The starting design was an antibody Fv directed at pyridoxine/pyridoxamine 5'-phosphate oxidase from the Terrabacteria group. All structures and outcomes here were computed, and no affinity was measured.

Target sequence: MLHVFYFTTNRSSMRVKQYINNTKACIYFCDKRFFRGVMLKGTMEVLQDNNSKEMIWQEGDTMYYSKGAIDPDYCVLKFTAESGRFYSNFKSEDLDC

Starting design, numbered sequentially along each chain: VH: EVKLEESGGGLVQPGGSMKLSCATSGFILRLFEIDWVRQSPEKGLEWVAEIASKNFFYATYYAESVKGRFTISRDDSKRRVYLQMNTLRAEDTGIYYCTGNRWYYGFLLYWGQGTLVTVSA VL: DVVMTQTPLSLPVSLGNQASISCRSSQSLLDDDGNNELHWYLQKPGQSPKLLIYKASNRLSGVPDRFSGSGSGTDFTLKISRVEAEDLGVYFCSQTYLAPFTFGSGTKLEIK

Predicted starting complex, target first:
Amino acid sequence: MLHVFYFTTNRSSMRVKQYINNTKACIYFCDKRFFRGVMLKGTMEVLQDNNSKEMIWQEGDTMYYSKGAIDPDYCVLKFTAESGRFYSNFKSEDLDC
Amino acid sequence: EVKLEESGGGLVQPGGSMKLSCATSGFILRLFEIDWVRQSPEKGLEWVAEIASKNFFYATYYAESVKGRFTISRDDSKRRVYLQMNTLRAEDTGIYYCTGNRWYYGFLLYWGQGTLVTVSA
Amino acid sequence: DVVMTQTPLSLPVSLGNQASISCRSSQSLLDDDGNNELHWYLQKPGQSPKLLIYKASNRLSGVPDRFSGSGSGTDFTLKISRVEAEDLGVYFCSQTYLAPFTFGSGTKLEIK
Repeated sequence: MLHVFYFTTNRSSMRVKQYINNTKACIYFCDKRFFRGVMLKGTMEVLQDNNSKEMIWQEGDTMYYSKGAIDPDYCVLKFTAESGRFYSNFKSEDLDC
Repeated sequence: EVKLEESGGGLVQPGGSMKLSCATSGFILRLFEIDWVRQSPEKGLEWVAEIASKNFFYATYYAESVKGRFTISRDDSKRRVYLQMNTLRAEDTGIYYCTGNRWYYGFLLYWGQGTLVTVSA
Repeated sequence: DVVMTQTPLSLPVSLGNQASISCRSSQSLLDDDGNNELHWYLQKPGQSPKLLIYKASNRLSGVPDRFSGSGSGTDFTLKISRVEAEDLGVYFCSQTYLAPFTFGSGTKLEIK
């Protein structure tokens, strides 16, 4: 089965505008606190409907989105991964999705 | 309402084993990193372990003092996180908290009420 | 590991007066995004710690504005402008700049 990832971000961000125009993506995210990182190749979809936004909404998100899940700048990204690489503590693994 | 509820603590002899459970509700567990933090009068608050969300492929991380003895695990379908503690020592005594964080927030946001673990002969 | 040094360990205060708690880290907590990964918690008697201030100066929703955090790098301060009885407990600073996450030893705020 494909690996599906969900992210929250600002609708106004430069990255959201880029994904609306081109769904093929290579994403990289890292957490320097644990020296861990992920690189993925796949397709990105910007979810704009209220049902998807409510499904992902977490109470702590009010720190960034004072109007809750209907905040116009609250945005959900759905990424369907095809392949990737995970590293942690200076070790890495290739991933096949 | 967000809720984390720890259970499974109690009295255990040195060298013994114990498994803690953390029941979660009011948030989508599969999106969260979960950390165990313990508290004792002698050492204060002490980070013990983290299990990552799917974003980091459920990788696990441990404090040096517990590495090799403790195993953190999760069952997202049951909304539970576990801490298996083996080869327990007196210095493992404390209140164990289950905590929720999201890696990009960068702090421990949700805390349970804790469960007491006492390691004594 | 990042060492967190918190002072004072005990802080008696009269109601209505200001309280000030210091936290120092053994290395800078300022990350590449310009955030100080230093957080303040209050543990009231019989309760677990609760987040008050995140990333040095940001109040969590619902935290009274009499609480303010300041500082950058290695030196941080929590101020309570007018202490109320409900503010009693132990205050902890915490860093999440680098695992293992570490905590100050706590400051017990008590009524004089």

In the model, heavy-chain Phe56 and Phe57 of CDR-H2 lay on a hydrophobic strand surface that included target Phe5, Phe29, Val38 and Phe86. CDR-H3 reached the target's helical stretch around Asp61 and Met63. The target loop carrying Arg33 and Phe34 rested against CDR-L3, and heavy-chain Glu50 formed a salt bridge with nearby target Arg36.

## Candidate 1

Heavy-chain F32L and Y104W together outperformed the starting design in silico. In CDR-H1, Leu32 packed against target Gln58 as the phenylalanine had. In CDR-H3, Trp104 kept the tyrosine's hydrogen bond to target Thr8 and added packing there, plausibly through its larger ring. Heavy-chain Arg102 gained a hydrogen bond to the backbone of target Ile56, while others involving target Gln58 and Asp61 were lost. Neither edit could be credited alone, and both entered the baseline, the running best design.

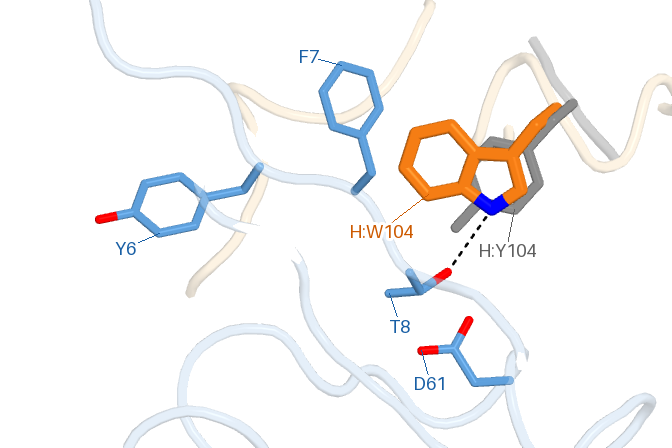
Heavy-chain Y104W beside target Tyr6, Phe7, Thr8 and Asp61, with the old side chain gray, the new one orange and the target blue. Here and below, any dashes link polar atoms that lie close in one sampled model; the text follows the consensus of the predictions, so the two can differ.

## Candidate 2

Heavy-chain A52Q with W104S scored far below the baseline. No reliable pose emerged, so only the old contacts offered clues. Serine removed the ring that had lain against target Thr8, while glutamine may have crowded a CDR-H2 site where alanine only grazed target Arg36.

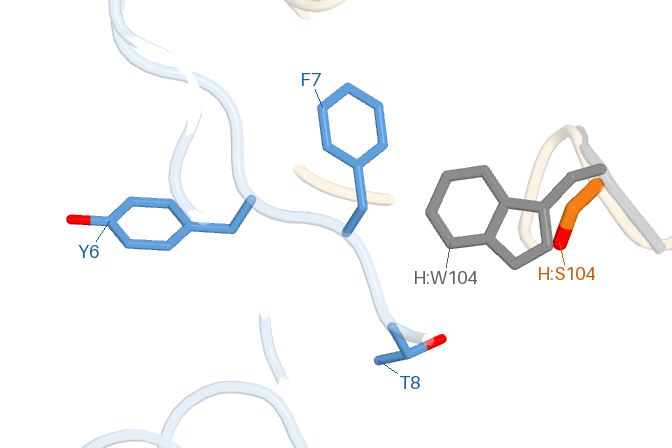
Heavy-chain W104S with target Tyr6, Phe7 and Thr8.

## Candidate 3

Pairing heavy-chain F27Y and F56W brought a predicted loss. Phe27 in CDR-H1 had only brushed target Gln58, whereas Phe56 had nestled among target Phe29, Gly37, Val38 and Phe86. Tryptophan may have been too bulky for that site, but the new pose was uncertain and the edits were not separated.

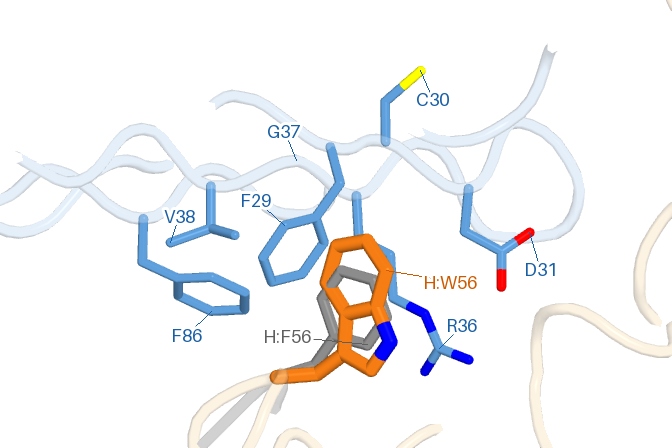
Heavy-chain F56W among target Phe29, Arg36, Val38 and Phe86.

## Candidate 4

On its own, heavy-chain F56Q was predicted to be severely damaging. The complex could not be placed with confidence, and a polar amide was probably a poor substitute for a ring against target Phe29, Val38 and Phe86. Together with the tryptophan candidate, this suggested a site suited to both the size and the nonpolar character of phenylalanine.

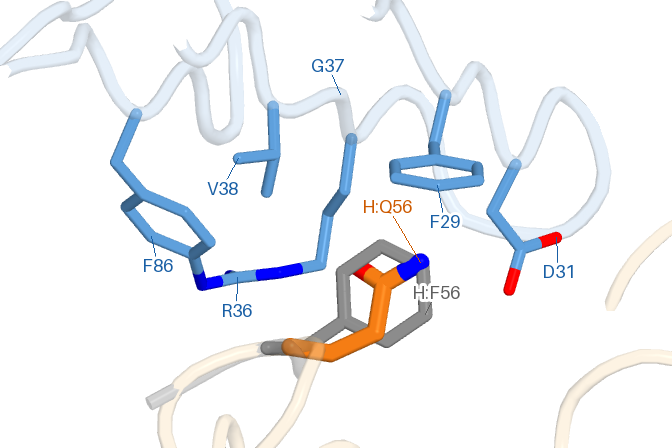
Heavy-chain F56Q among target Phe29, Asp31, Val38 and Phe86.

## Candidate 5

With heavy-chain L31M and light-chain F101W, the design ranked lower than the baseline. Met31 in CDR-H1 kept leucine's contact with target Ile56 and also reached target Tyr6. Trp101 in CDR-L3 covered target Arg33 and Phe34 as phenylalanine had. The contacts did not explain the loss.

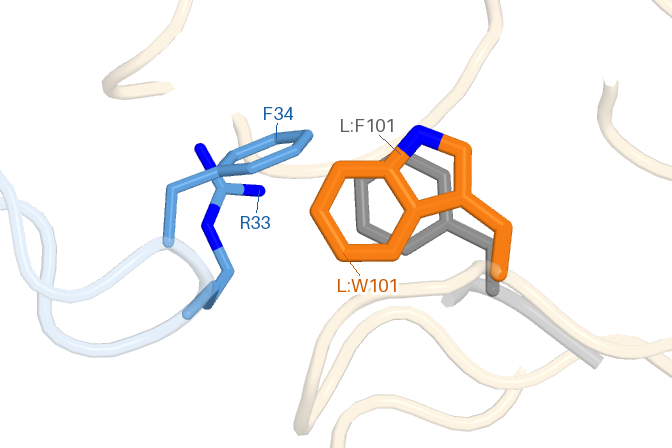
Light-chain F101W beside target Arg33 and Phe34.

## Candidate 6

Heavy-chain F107I, combined with light-chain T96S, A99I and F101Y, underperformed badly in silico. It gave no dependable pose. Previously, heavy-chain Phe107 had leaned on target Met63, and the light-chain positions had faced the loop around target Arg33. Light-chain Ala99 had made a backbone-to-backbone hydrogen bond there, a close approach that a branched isoleucine might obstruct.

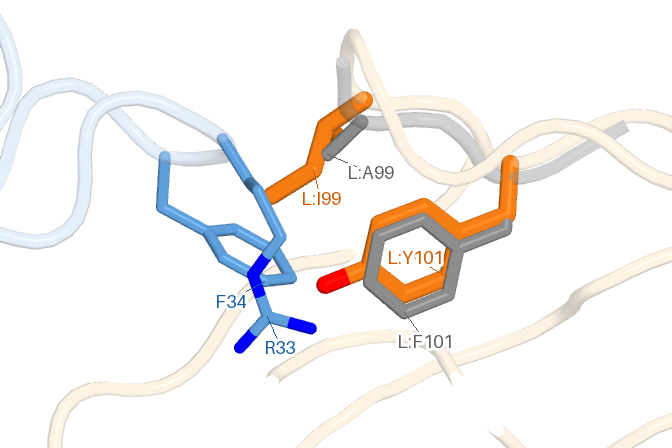
Light-chain A99I and F101Y, laid onto the baseline pose, with target Arg33 and Phe34.

## Candidate 7

The single light-chain edit L60Y was predicted to be advantageous. This CDR-L2 position touched target Met63 before and after, but an aromatic face may suit methionine's polarizable sulfur better than leucine does. Nearby, heavy-chain Tyr105 gained packing on target Gly60 and recovered its hydrogen bond to the backbone of target Asp61. The edit was carried forward.

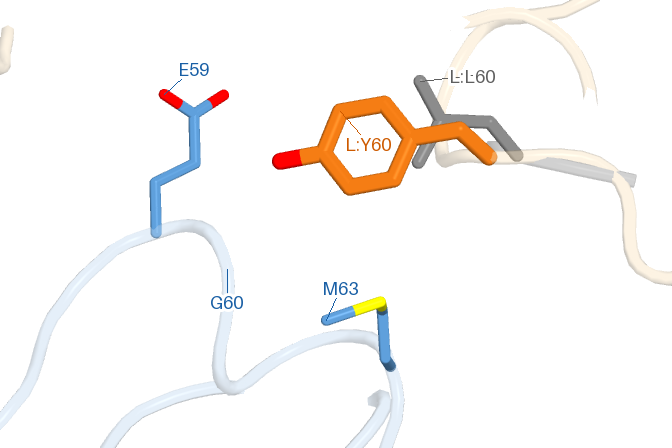
Light-chain L60Y with target Glu59, Gly60 and Met63.

## Candidate 8

Heavy-chain N55T, F57M, G106A and Y110F scored below the new baseline. In CDR-H2, Thr55 only skimmed target Phe29, where asparagine had packed, and Met57 lacked phenylalanine's contact with target Val38. In CDR-H3, Phe110 traded the tyrosine's hydrogen bonds to target Gln58 and Gly60 for packing. New contacts, including that of Ala106 with target Arg33, apparently did not compensate.

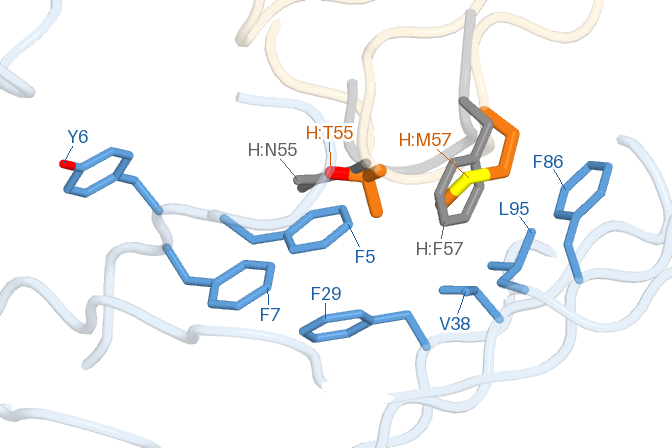
Heavy-chain F57M and N55T near target Phe5, Phe29, Val38 and Phe86.

## Candidate 9

Heavy-chain L32I, A52S and L109P plus light-chain A99L produced a large predicted loss. The pose was unresolved. Proline could have distorted CDR-H3, and leucine again added bulk where light-chain Ala99 had fitted against target Arg33 and Phe34, but neither explanation was tested alone.

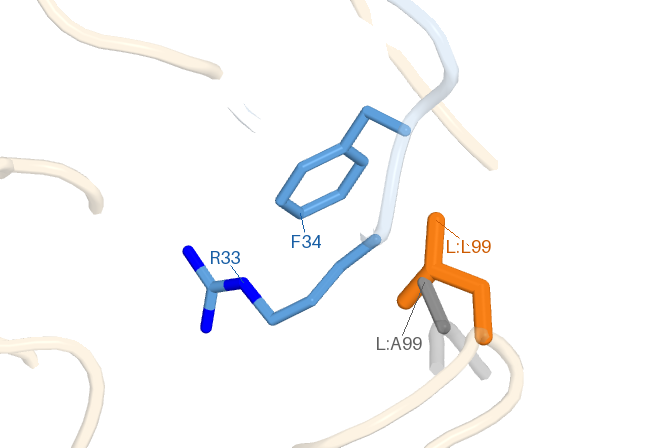
Light-chain A99L next to target Arg33 and Phe34.

## Candidate 10

The set of heavy-chain L31W, E50R and R102A with light-chain Y60D ranked far lower. No trustworthy pose was available, though the old contacts suggested several causes. Heavy-chain Arg50 put a positive charge where glutamate had paired with target Arg36, and Ala102 could not keep the salt bridge to target Asp61. Light-chain Asp60 replaced the ring on target Met63 with a charge.

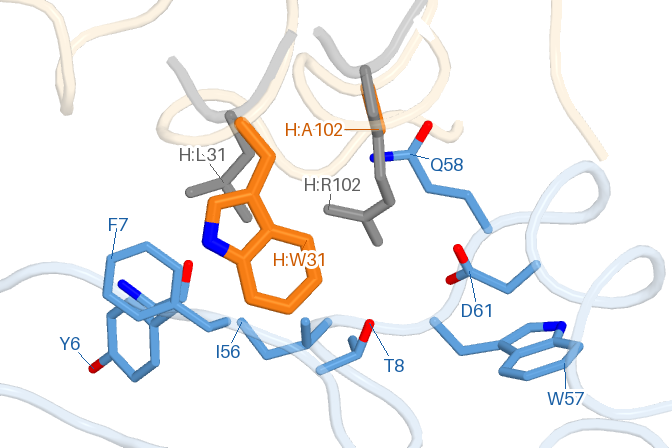
Heavy-chain L31W and R102A, laid onto the baseline pose, with target Tyr6, Ile56, Gln58 and Asp61.

## Candidate 11

Heavy-chain E33D and N101T, together with light-chain E37M and L98Q, scored above the baseline. Heavy-chain Asp33 in CDR-H1 formed a salt bridge with target Arg36, which the longer glutamate had hardly touched, while position 101 made no steady contact before or after. Light-chain Met37 and Gln98 only grazed target Arg33, and the packing of Leu98 on target Phe35 was gone. The salt bridge was a plausible but unisolated cause, and all four edits joined the baseline.

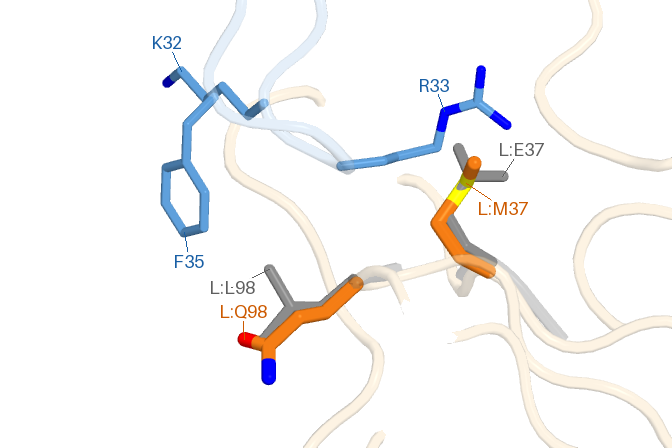
Light-chain L98Q and E37M with target Lys32, Arg33 and Phe35.

## Candidate 12

Combining heavy-chain Y105H and light-chain T96D was predicted to be highly damaging. Tyr105 had packed along target Gly60, Asp61, Met63 and Tyr64, and hydrogen-bonded to the side chain and backbone of that aspartate. The smaller histidine probably could not do all this, although no firm pose confirmed it. Thr96 had scarcely met target Arg33, but a new charge there may also have mattered.

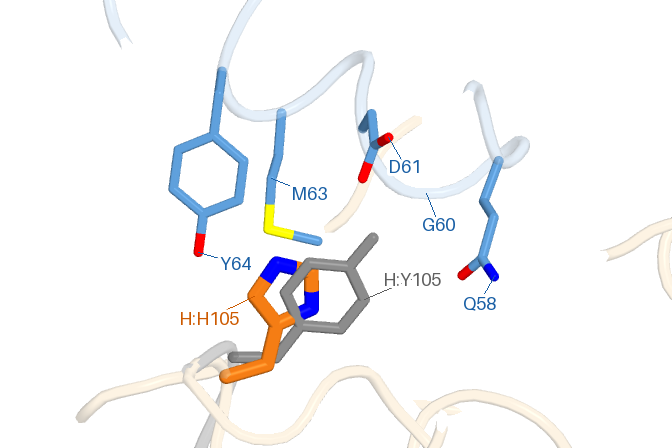
Heavy-chain Y105H among target Gly60, Asp61, Met63 and Tyr64.

## Candidate 13

Heavy-chain N55A with light-chain Y54F underperformed in silico. Ala55 still touched target Phe29, and Phe54 in the framework still touched target Met63. Elsewhere, heavy-chain Trp103 lost its packing on target Asp31, as did Trp104 on target Phe7. The removed polar groups may therefore have helped to position neighbouring loops.

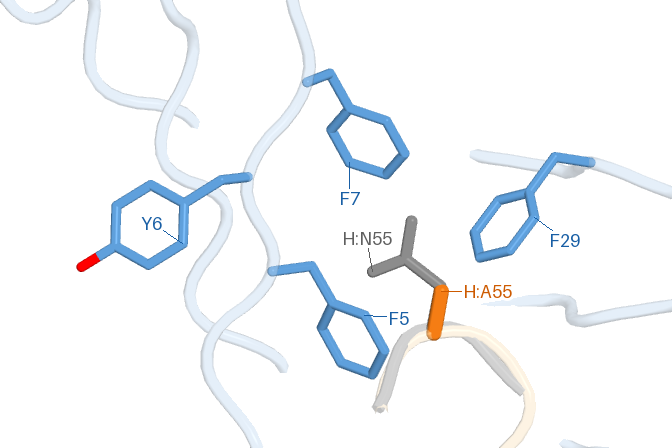
Heavy-chain N55A near target Phe5, Tyr6, Phe7 and Phe29.

## Candidate 14

With heavy-chain R102H and Y110E and light-chain Y60D and T96V, the design scored far below the baseline. Its placement was uncertain. Mostly neutral histidine was unlikely to preserve arginine's salt bridge to target Asp61. The new carboxylates also replaced tyrosines near target Glu59 and Asp61, where they risked repulsion.

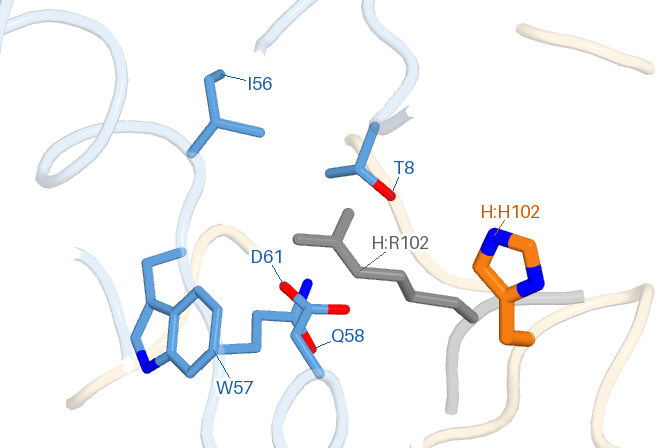
Heavy-chain R102H, laid onto the baseline pose, with target Ile56, Gln58 and Asp61.

## Candidate 15

Heavy-chain I28D, N55I and Y105N plus light-chain F101V led to a steep predicted loss. No convincing pose remained. Heavy-chain Asp28 put a charge where isoleucine had met target Met55, and Asn105 lacked the ring that had lain along the target helix. Light-chain Val101 offered less surface to target Arg33 and Phe34. Any of the edits could have contributed.

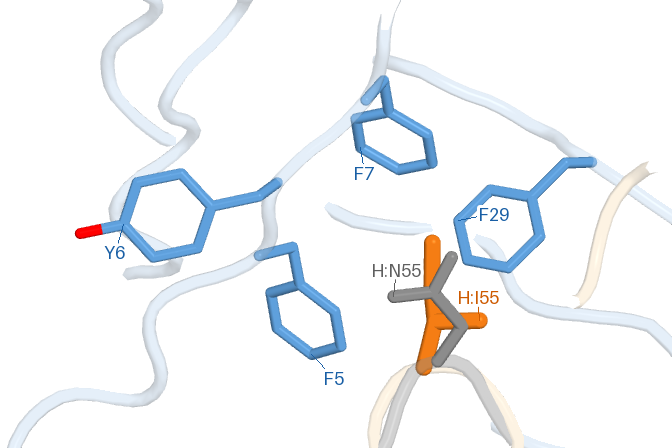
Heavy-chain N55I, laid onto the baseline pose, with target Phe5, Phe7 and Phe29.

## Candidate 16

Heavy-chain L31I, Y105N and G106Y with light-chain F101K ranked much lower. The new contacts could not be established. Heavy-chain Tyr105 was again removed, and a large ring replaced the adjacent glycine, possibly straining CDR-H3. Light-chain Lys101 brought a like charge to a position that had faced target Arg33.

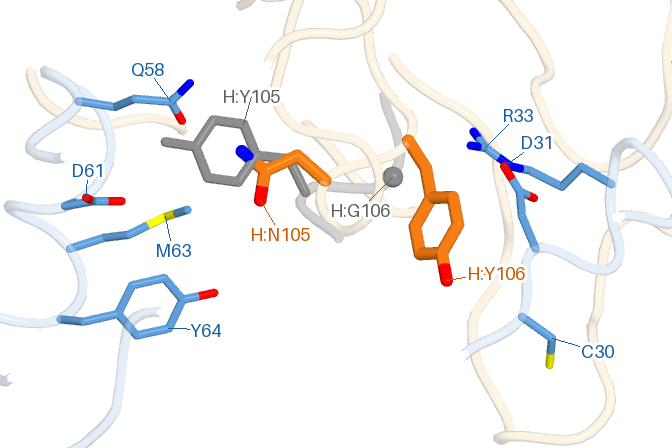
Heavy-chain Y105N and G106Y with target Arg33, Asp61, Met63 and Tyr64.

## The resulting design

Candidate 11 was the best overall and ranked far higher than the start, with a confidently predicted interface. It carried heavy-chain F32L, E33D, N101T and Y104W, and light-chain E37M, L60Y and L98Q.

Final sequence: VH: EVKLEESGGGLVQPGGSMKLSCATSGFILRLLDIDWVRQSPEKGLEWVAEIASKNFFYATYYAESVKGRFTISRDDSKRRVYLQMNTLRAEDTGIYYCTGTRWWYGFLLYWGQGTLVTVSA VL: DVVMTQTPLSLPVSLGNQASISCRSSQSLLDDDGNNMLHWYLQKPGQSPKLLIYKASNRYSGVPDRFSGSGSGTDFTLKISRVEAEDLGVYFCSQTYQAPFTFGSGTKLEIK

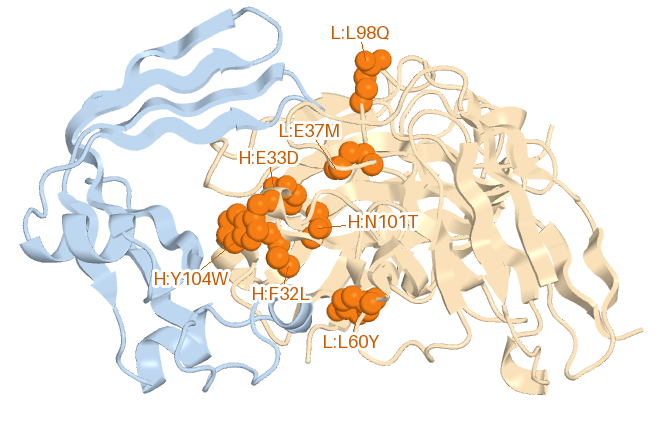
The whole final complex, with the target pale blue, the binder pale orange and side chains that differ from the start as orange spheres.

## What the predictions favored

On the target's hydrophobic strands, the predictions favored phenylalanine at heavy-chain 56, and beside target Met63 they favored tyrosine over leucine at light-chain 60. Only these preferences rested on single edits.

Grouped edits pointed to aromatic side chains at heavy-chain Phe57, Trp104 and Phe107, and to rings able to hydrogen-bond at heavy-chain Tyr105 and Tyr110. They also favored complementary charges, with heavy-chain Asp33 and Glu50 facing target Arg36 and heavy-chain Arg102 facing target Asp61. The loop at target Arg33 and Phe34 appeared best served by a small light-chain Ala99 alongside Phe101.

The changes to avoid, by these predictions, were polar replacements for interface rings, extra bulk at heavy-chain 56 or light-chain 99 and 101, acids near target Glu59 and Asp61, and positive charges facing target Arg33 or Arg36.